Q: The target is a DUF397 domain-containing protein from Kitasatospora.

Target sequence: MPTQIPAPGTDRATWHKARASSGTGGCVEVADFGDLVAVRDSKDLQRPPHLYPRNAWRDFTSRLRALGAVPFTTGQIQVTITADGTIALHDLIHHMAPHHYTAFEWDCFLDGVRSLEPELACA

Starting minibinder: SEQERRDRAIEAEVNSYHNEAIGGDLEAAVRTARLIVKNLKSDSPRLRERMKPKLSEFIFFLTAGPPKFREAAAANGYSLEALKELEARQ

Backbone model:
């Protein structure tokens, strides 16, 4: 069975997930690198992370917390829902491959955002 | 102090170009590299210490981000390999 080789450079970051995500098969993971926030899907480590300005990610998570629902767009970041209920996170500037999360994975992340887990919002 | 004001202005400039680079501006990425490398040699110890985490952050951006940014930096004398060597000497 081939071992997943993480995208280059991601071992330089400390990745955080929502507390509710414990025991899931995959999750939204966020790394705070100062002015840069990295976001990935833990079940697809070979996919390059999305790299966002800190203020863009802060604005996105603030909007998500206020709405509690998808879809929407905040500048560089768009979140959509597919017909089968999966959540797609899009980088509209760099056009990196979107991240896809199950509704359960996304709900765990949303719980962390609503709970103001500091590692997720990077405020 | 006057030196602290100058240091903070330089940090703000680095942050501004880095944010522009993250937002897609290739020239800003080159300017970010230039300013970080320059100010790691500053005679201000405070500024040198503040540039170290900026270098690490920028290396992550070049490594994990779209290839065009590391290509532009390398074309202007700031190869990813050289930046990593510089980081290791800090």
């Amino acid at each position: 069975m081939p071992t997943q080789i993480p995208a280059p450079g991601t071992d330089r970051a400390t990745w955080h997930k929502a507390r509710a995500s414990s025991g899931t098969g995959g999750c939204v993971e966020v790394a705070d690198f100062g002015d840069l926030v990295a976001v990935r899907d833990s079940k697809d480590l070979q996919r390059p992370p999305h790299l966002y300005p800190r203020n863009a990610w802060r604005d996105f998570t603030s909007r998500l917390r206020a709405l509690g629902a998808v879809p929407f767009t905040t500048g560089q970041i768009q979140v959509t829902i597919t017909a089968d209920g999966t959540i797609a996170l899009h980088d509209l500037i760099h056009h990196m491959a979107p991240h896809h999360y199950t509704a359960f994975e996304w709900d765990c992340f949303l719980d962390g955002v609503r709970s103001l887990e500091p590692e997720l919002a990077c405020a | 102090s006057e030196q602290e004001r100058r240091d903070r202005a330089i940090e703000a400039e680095v942050n501004s170009y880095h944010n522009e680079a993250i937002g897609g501006d290739l020239e800003a990425a080159v300017r970010t590299a230039r300013l970080i490398v320059k100010n790691l040699k500053s005679d201000s110890p405070r500024l040198r210490e503040r540039m170290k985490p900026k270098l690490s952050e920028f290396i992550f951006f070049l490594t994990a981000g779209p290839p065009k940014f590391r290509e532009a930096a390398a074309a202007n004398g700031y190869s990813l390999e050289a930046l990593k060597e510089l980081e290791a000497r800090q």

A: The structures and binding effects that follow, however believable, are computed rather than measured.

Q: What does Phe61→Met do in the binder's third helix?

A: The modelled interface deteriorates sharply. Phe61 rests against Leu36 and Leu51 on the target's strands, whereas the methionine variant has no reliable placement on the target. A flexible chain probably cannot replace the broad, rigid ring between those leucines. The starting sequence remains the working design.

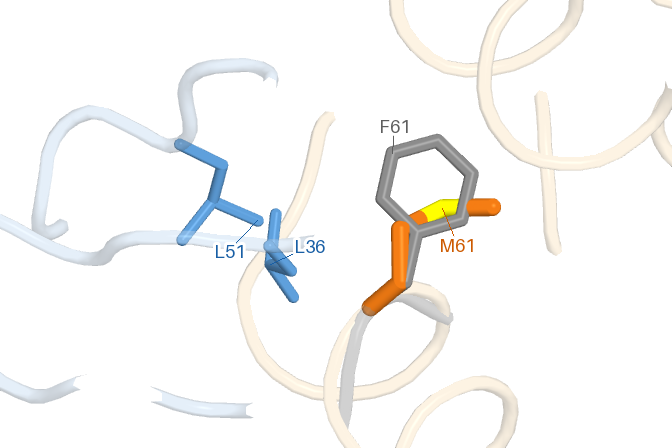
Phe61→Met, overlaid on the earlier pose beside target Leu36 and Leu51, with the old side chain gray, the new one orange and target residues blue. The close-ups each come from a single predicted structure, whose polar contacts are dashed; some don't hold up in repeat predictions, and the text doesn't count them.

Q: And Lys84→Glu, in the fifth helix?

A: It is predicted to destabilize the complex greatly. Lys84 has no lasting contact with the target, yet reversing its charge leaves the binding mode uncertain. The contacts do not explain this, and lysine stays.

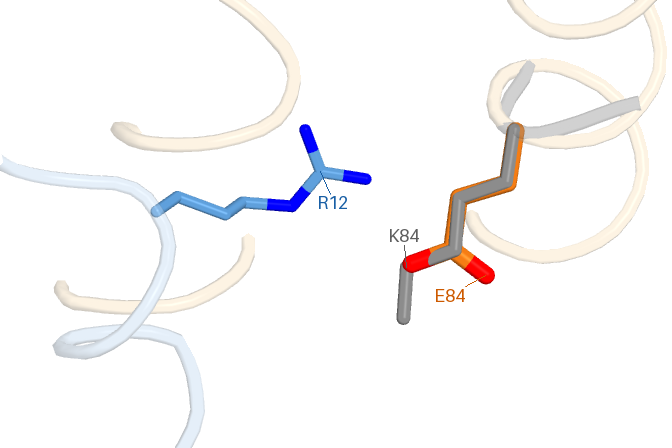
Lys84→Glu, overlaid on the earlier pose, with target Arg12.

Q: How does Glu57→Tyr fare in the third helix?

A: It is far inferior by the score. Glu57 lies against the target's Phe33, Gly34 and Asp35 and hydrogen-bonds to the backbone of Asp35 and Leu36, although it also brings its negative charge close to that of Asp35. Tyrosine removes the like charge but gives no dependable pose. A bulky ring may suit this polar spot poorly, and it is not kept.

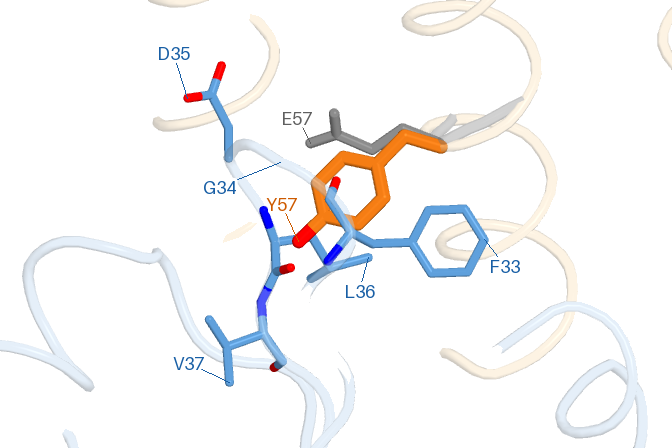
Glu57→Tyr, overlaid on the earlier pose, with target residues Phe33 through Val37.

Q: What about Ala21→Ile, in the first helix?

A: That variant is predicted to bind much more weakly. Ala21 only grazes the target's His94, and with isoleucine no clear arrangement of the complex emerges. Light contact need not mean spare room, and a branched side chain may crowd the spot. Alanine is retained.

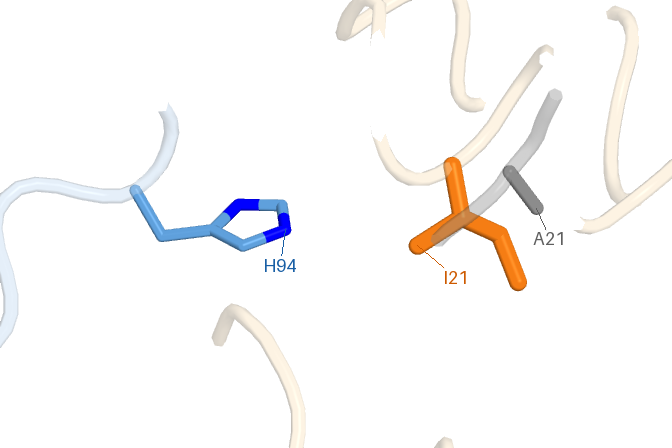
Ala21→Ile, overlaid on the earlier pose, with target His94.

Q: What comes of Ala64→Leu, in the third helix?

A: The modelled interface deteriorates. Ala64 brushes the target's Pro8, Pro48, Pro49 and Leu51, while leucine packs properly against Thr10 and Pro49. However, binder Phe60 loses contact with target Gly9 and Leu51, and binder Phe61 with target Leu36. The added bulk seems to gain its contacts at the expense of the neighboring rings, so the working design is unchanged.

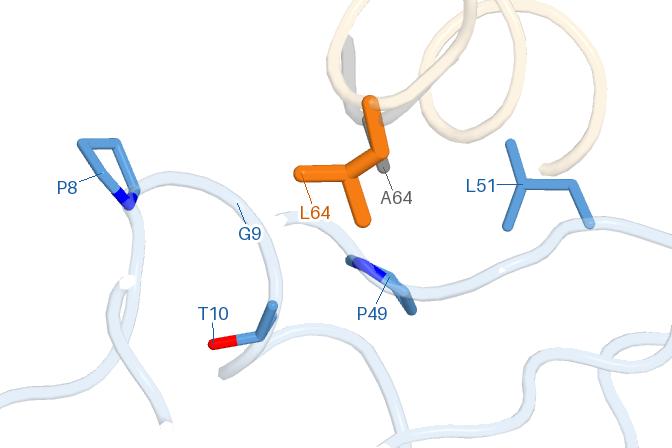
Ala64→Leu with target Pro8, Gly9, Thr10, Pro49 and Leu51.

Q: What happens with Phe60→Met, in the same helix?

A: A large destabilization of the complex is predicted. Phe60 sits in a mostly nonpolar pocket formed by the target's Gly9, Ala13, Phe33, Leu36, Ala38 and Leu51. With methionine, the binder has no convincing position. Being hydrophobic is apparently not enough, perhaps because a slender chain cannot reach all the walls at once. Phe60 stays.

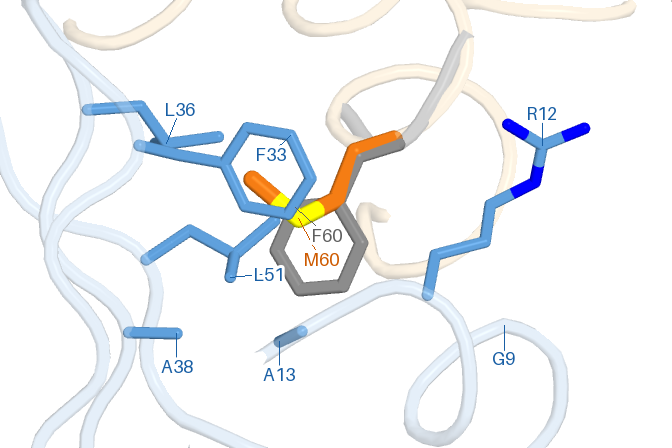
Phe60→Met, overlaid on the earlier pose, amid target residues including Ala13, Phe33, Leu36 and Leu51.

Q: How does Phe61→Ile compare with the working design?

A: By the score it is far inferior. The ring's packing on target Leu36 and Leu51 gives way to an uncertain pose. Isoleucine is nonpolar, but it is shorter and branches near the backbone, so it probably cannot cover the same surface. The substitution is dropped.

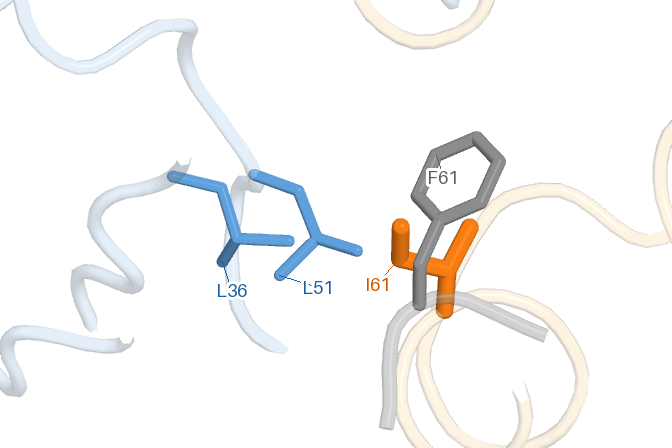
Phe61→Ile with target Leu36 and Leu51.

Q: And Ile22→Leu, in the first helix?

A: Predicted binding is about the same. Ile22 packs against the target's Leu36, Tyr52 and Pro53, and makes a backbone hydrogen bond with target His94. Leucine preserves all this and also reaches target Leu51, while binder Phe61 loses touch with target Leu36. The gain and loss may cancel, and the patch appears to accept either aliphatic shape. The working design keeps isoleucine.

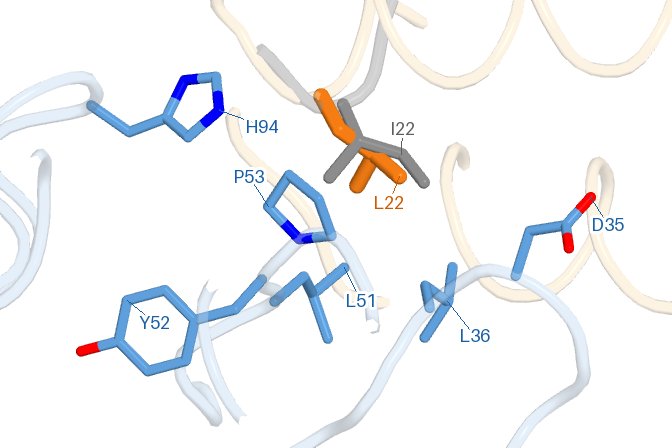
Ile22→Leu with target residues including Leu36, Leu51, Tyr52, Pro53 and His94.

Q: What is the effect of Phe61→His?

A: Much weaker binding is predicted. Where phenylalanine meets target Leu36 and Leu51, histidine yields no trustworthy model of the complex. It offers a flat ring, but a smaller, polar one, whose nitrogens would find no hydrogen-bond partners in leucine side chains. Together with methionine and isoleucine, this suggests that both ring size and nonpolar character matter. Phe61 remains.

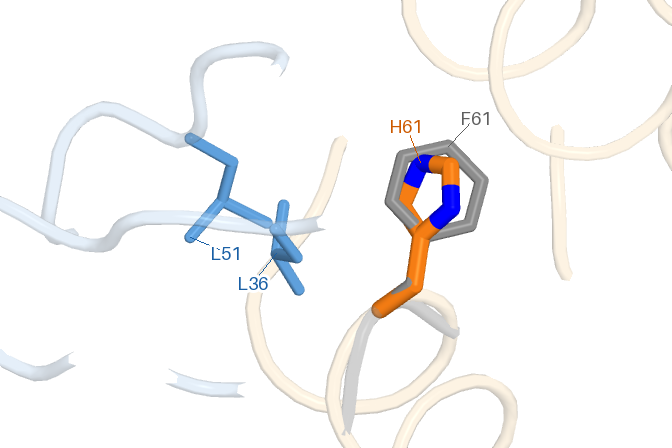
Phe61→His, overlaid on the earlier pose, with target Leu36 and Leu51.

Q: Where does Glu57→Leu lead?

A: To a severe deterioration of the modelled interface. Glutamate's hydrogen bonds to the backbone of target Asp35 and Leu36 are impossible for a leucine side chain, and the variant finds no well-defined pose. It likely removes a polar link without supplying another, and is set aside.

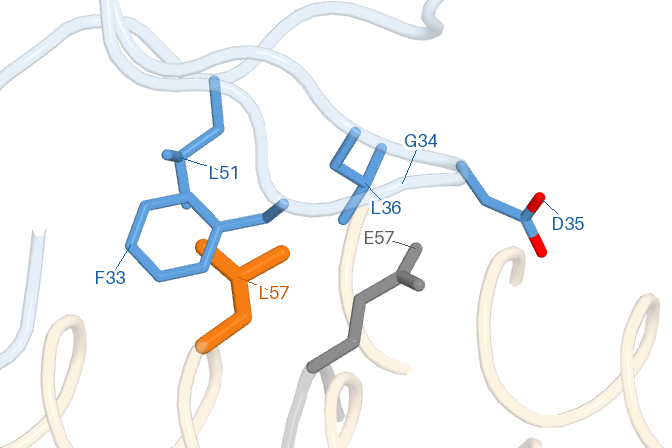
Glu57→Leu with target Phe33, Gly34, Asp35, Leu36 and Leu51.

Q: And Glu57→Asp?

A: This is predicted to destabilize the complex strongly, and the binder's placement becomes unreliable. Aspartate keeps the negative charge but is a carbon shorter. It may fall short of the target backbone that glutamate reaches while still being repelled by target Asp35. The working design keeps glutamate.

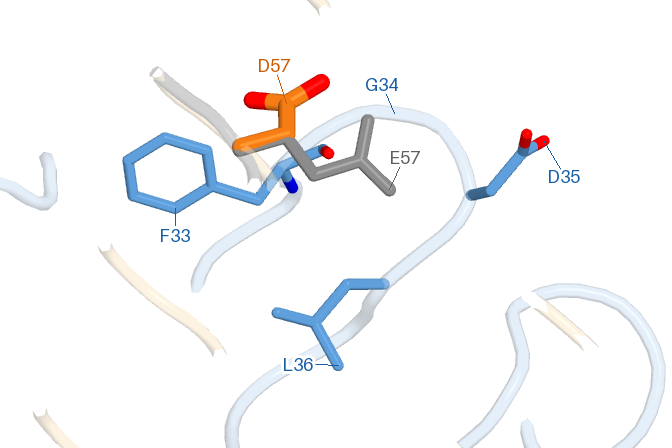
Glu57→Asp, overlaid on the earlier pose, with target Phe33, Gly34, Asp35 and Leu36.

Q: What does Phe60→Glu give?

A: A design that is far inferior by the score. The ring's contacts with target Phe33, Leu36, Leu51 and the rest of the pocket give way to no settled binding mode. Burying a carboxylate among nonpolar groups means stripping away its water with little in return, which probably adds to the cost of losing the ring. It is not carried forward.

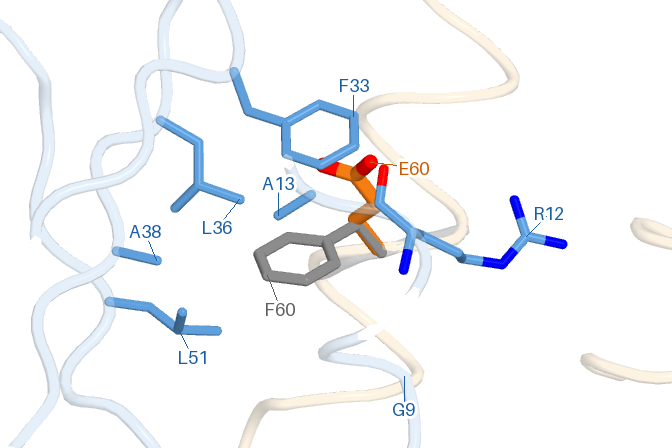
Phe60→Glu, overlaid on the earlier pose, with target residues including Arg12, Phe33, Leu36 and Leu51.

Q: How about Phe60→Thr?

A: The variant is expected to bind far more weakly, and its position on the target is unresolved. Threonine is small and partly polar, so it would presumably leave empty much of the space that phenylalanine fills between target Ala13, Phe33 and Leu51. The working design stays as it is.

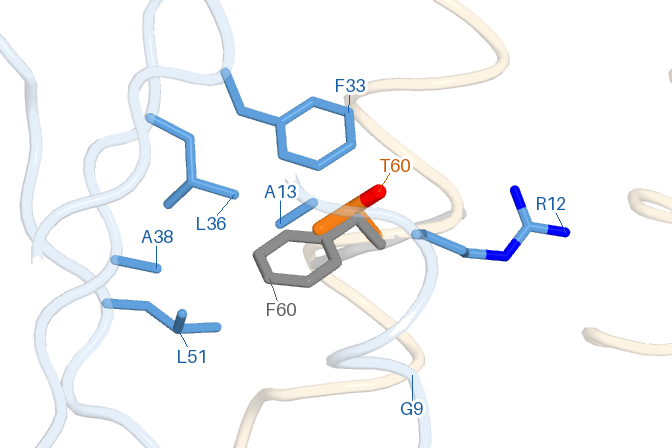
Phe60→Thr, overlaid on the earlier pose, with target residues including Ala13, Phe33, Ala38 and Leu51.

Q: What follows from Gly24→Leu, in the loop after the first helix?

A: The design is inferior by the score. Gly24 makes only glancing contact with the target's Ile93 and His94. Leucine packs against both, but binder Phe69 loses its contact with that histidine. The trade may be a poor one, and the loop may also prefer glycine's backbone freedom. Glycine is kept.

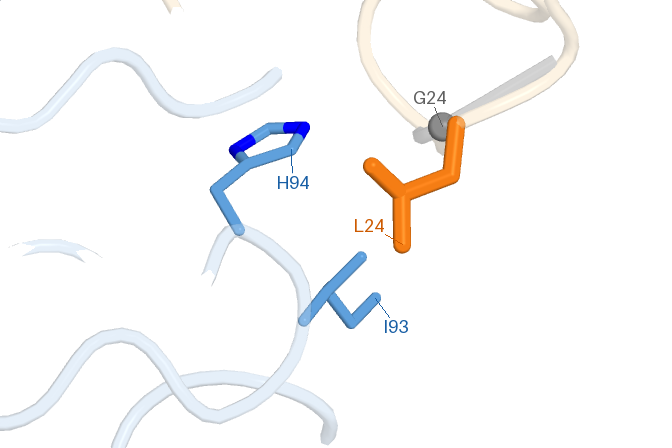
Gly24→Leu with target Ile93 and His94.

Q: What does the prediction say about Phe60→Tyr?

A: The modelled interface deteriorates drastically. Tyrosine adds only a hydroxyl to the ring enclosed by target Phe33, Leu36 and their neighbors, yet no credible pose remains. The pocket may lack either room or a partner for that group. With methionine, glutamate and threonine also faring badly, it appears closely matched to phenylalanine, which stays.

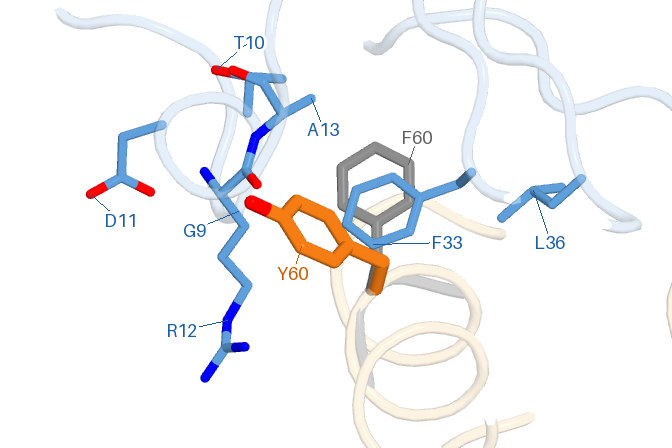
Phe60→Tyr, overlaid on the earlier pose, with target residues including Gly9, Arg12, Ala13, Phe33 and Leu36.

Q: And Ala73→Val, in the fourth helix?

A: The modelled interface improves. Neither alanine nor valine makes a consistent contact with the target here, so the contacts offer no explanation. Valine might firm up the binder's own packing, but that is conjecture. The Val73 variant becomes the working design.

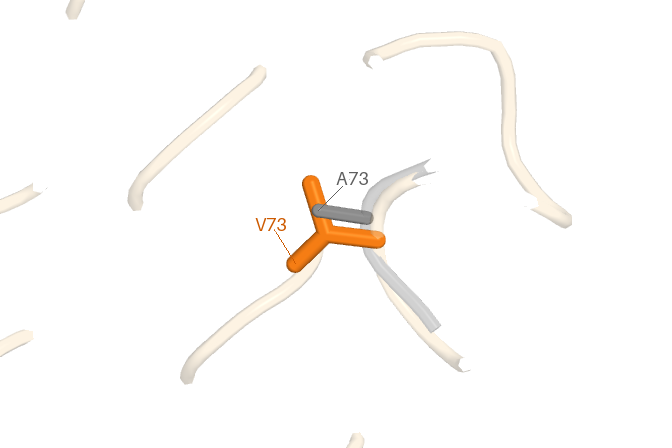
Ala73→Val, with no target residue near enough to be shown.

Q: On that background, what does Glu57→Met do?

A: It is predicted to bind much more weakly. In the working design, Glu57 lies along target residues Phe33 to Leu36 and hydrogen-bonds to the backbone of Asp35, still close to that residue's like charge. Methionine has similar reach but no charged tip, and it leaves the pose in doubt. As with leucine and tyrosine, merely removing the negative charge does not seem to be enough. The substitution is discarded.

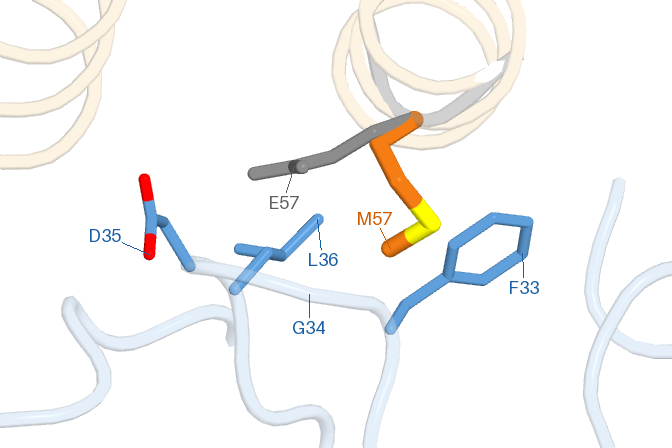
Glu57→Met, overlaid on the earlier pose, with target Phe33, Gly34, Asp35 and Leu36.

Q: And Glu57→Lys?

A: It is predicted to stabilize the complex greatly. Lysine gives up glutamate's hydrogen bond to the target backbone, but its long chain still packs against target Phe33 and Leu36, and its positive tip forms a salt bridge with Asp35. Turning a repulsion into an attraction is the likely reason. The position seems to need both reach and a polar link to the target: glutamate supplies these with a charge penalty, and lysine without one. It joins the working design.

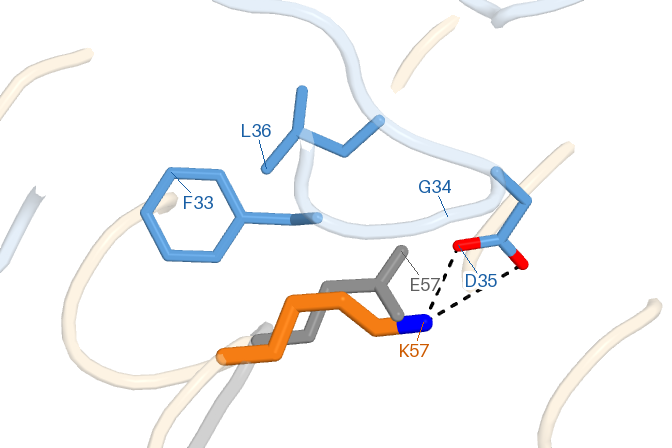
Glu57→Lys with target Phe33, Gly34, Asp35 and Leu36.

Q: Which design is best overall?

A: The one carrying Ala73→Val and Glu57→Lys. It is far superior to the start by the score, and its interface is predicted with confidence.

Final sequence: SEQERRDRAIEAEVNSYHNEAIGGDLEAAVRTARLIVKNLKSDSPRLRERMKPKLSKFIFFLTAGPPKFREAVAANGYSLEALKELEARQ

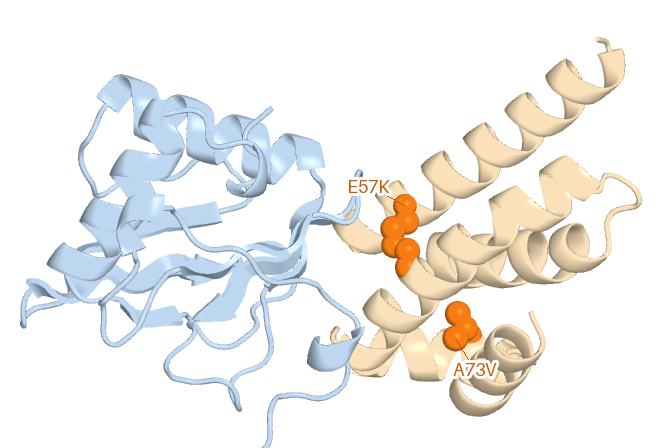
The whole final complex, with the target pale blue, the binder pale orange and the side chains that differ from the start as orange spheres.

Q: What does this target want from a binder?

A: The predictions favor a nonpolar center with complementary charges beside it. Binder Phe60 fills the pocket around target Phe33, Leu36, Ala38 and Leu51, and binder Phe61 adjoins it on Leu51. Both positions favor phenylalanine over every replacement tried. Binder position 22 takes isoleucine or leucine against target Leu36, Tyr52 and Pro53. At binder position 57, the preference is for a long, positive side chain, lysine, paired with target Asp35.

Around that center, binder Ile59 and Glu87 meet target Arg12, the latter through a salt bridge. Binder Thr63 rests on target Pro8 and Gly9, and binder Pro66 and Phe69 on target His94. No step varies these positions, so their preferences are unknown. Away from direct contact, the predictions favor the binder's Val73 and Lys84 for reasons that remain unclear.

They disfavor replacing either central ring, even with a close relative, and putting aspartate or a hydrophobic residue at position 57. They also disfavor added bulk at binder positions 21, 24 and 64. At 24 and 64, a larger side chain makes new contacts but costs existing ones, so a substitution is best judged by what happens across the whole interface.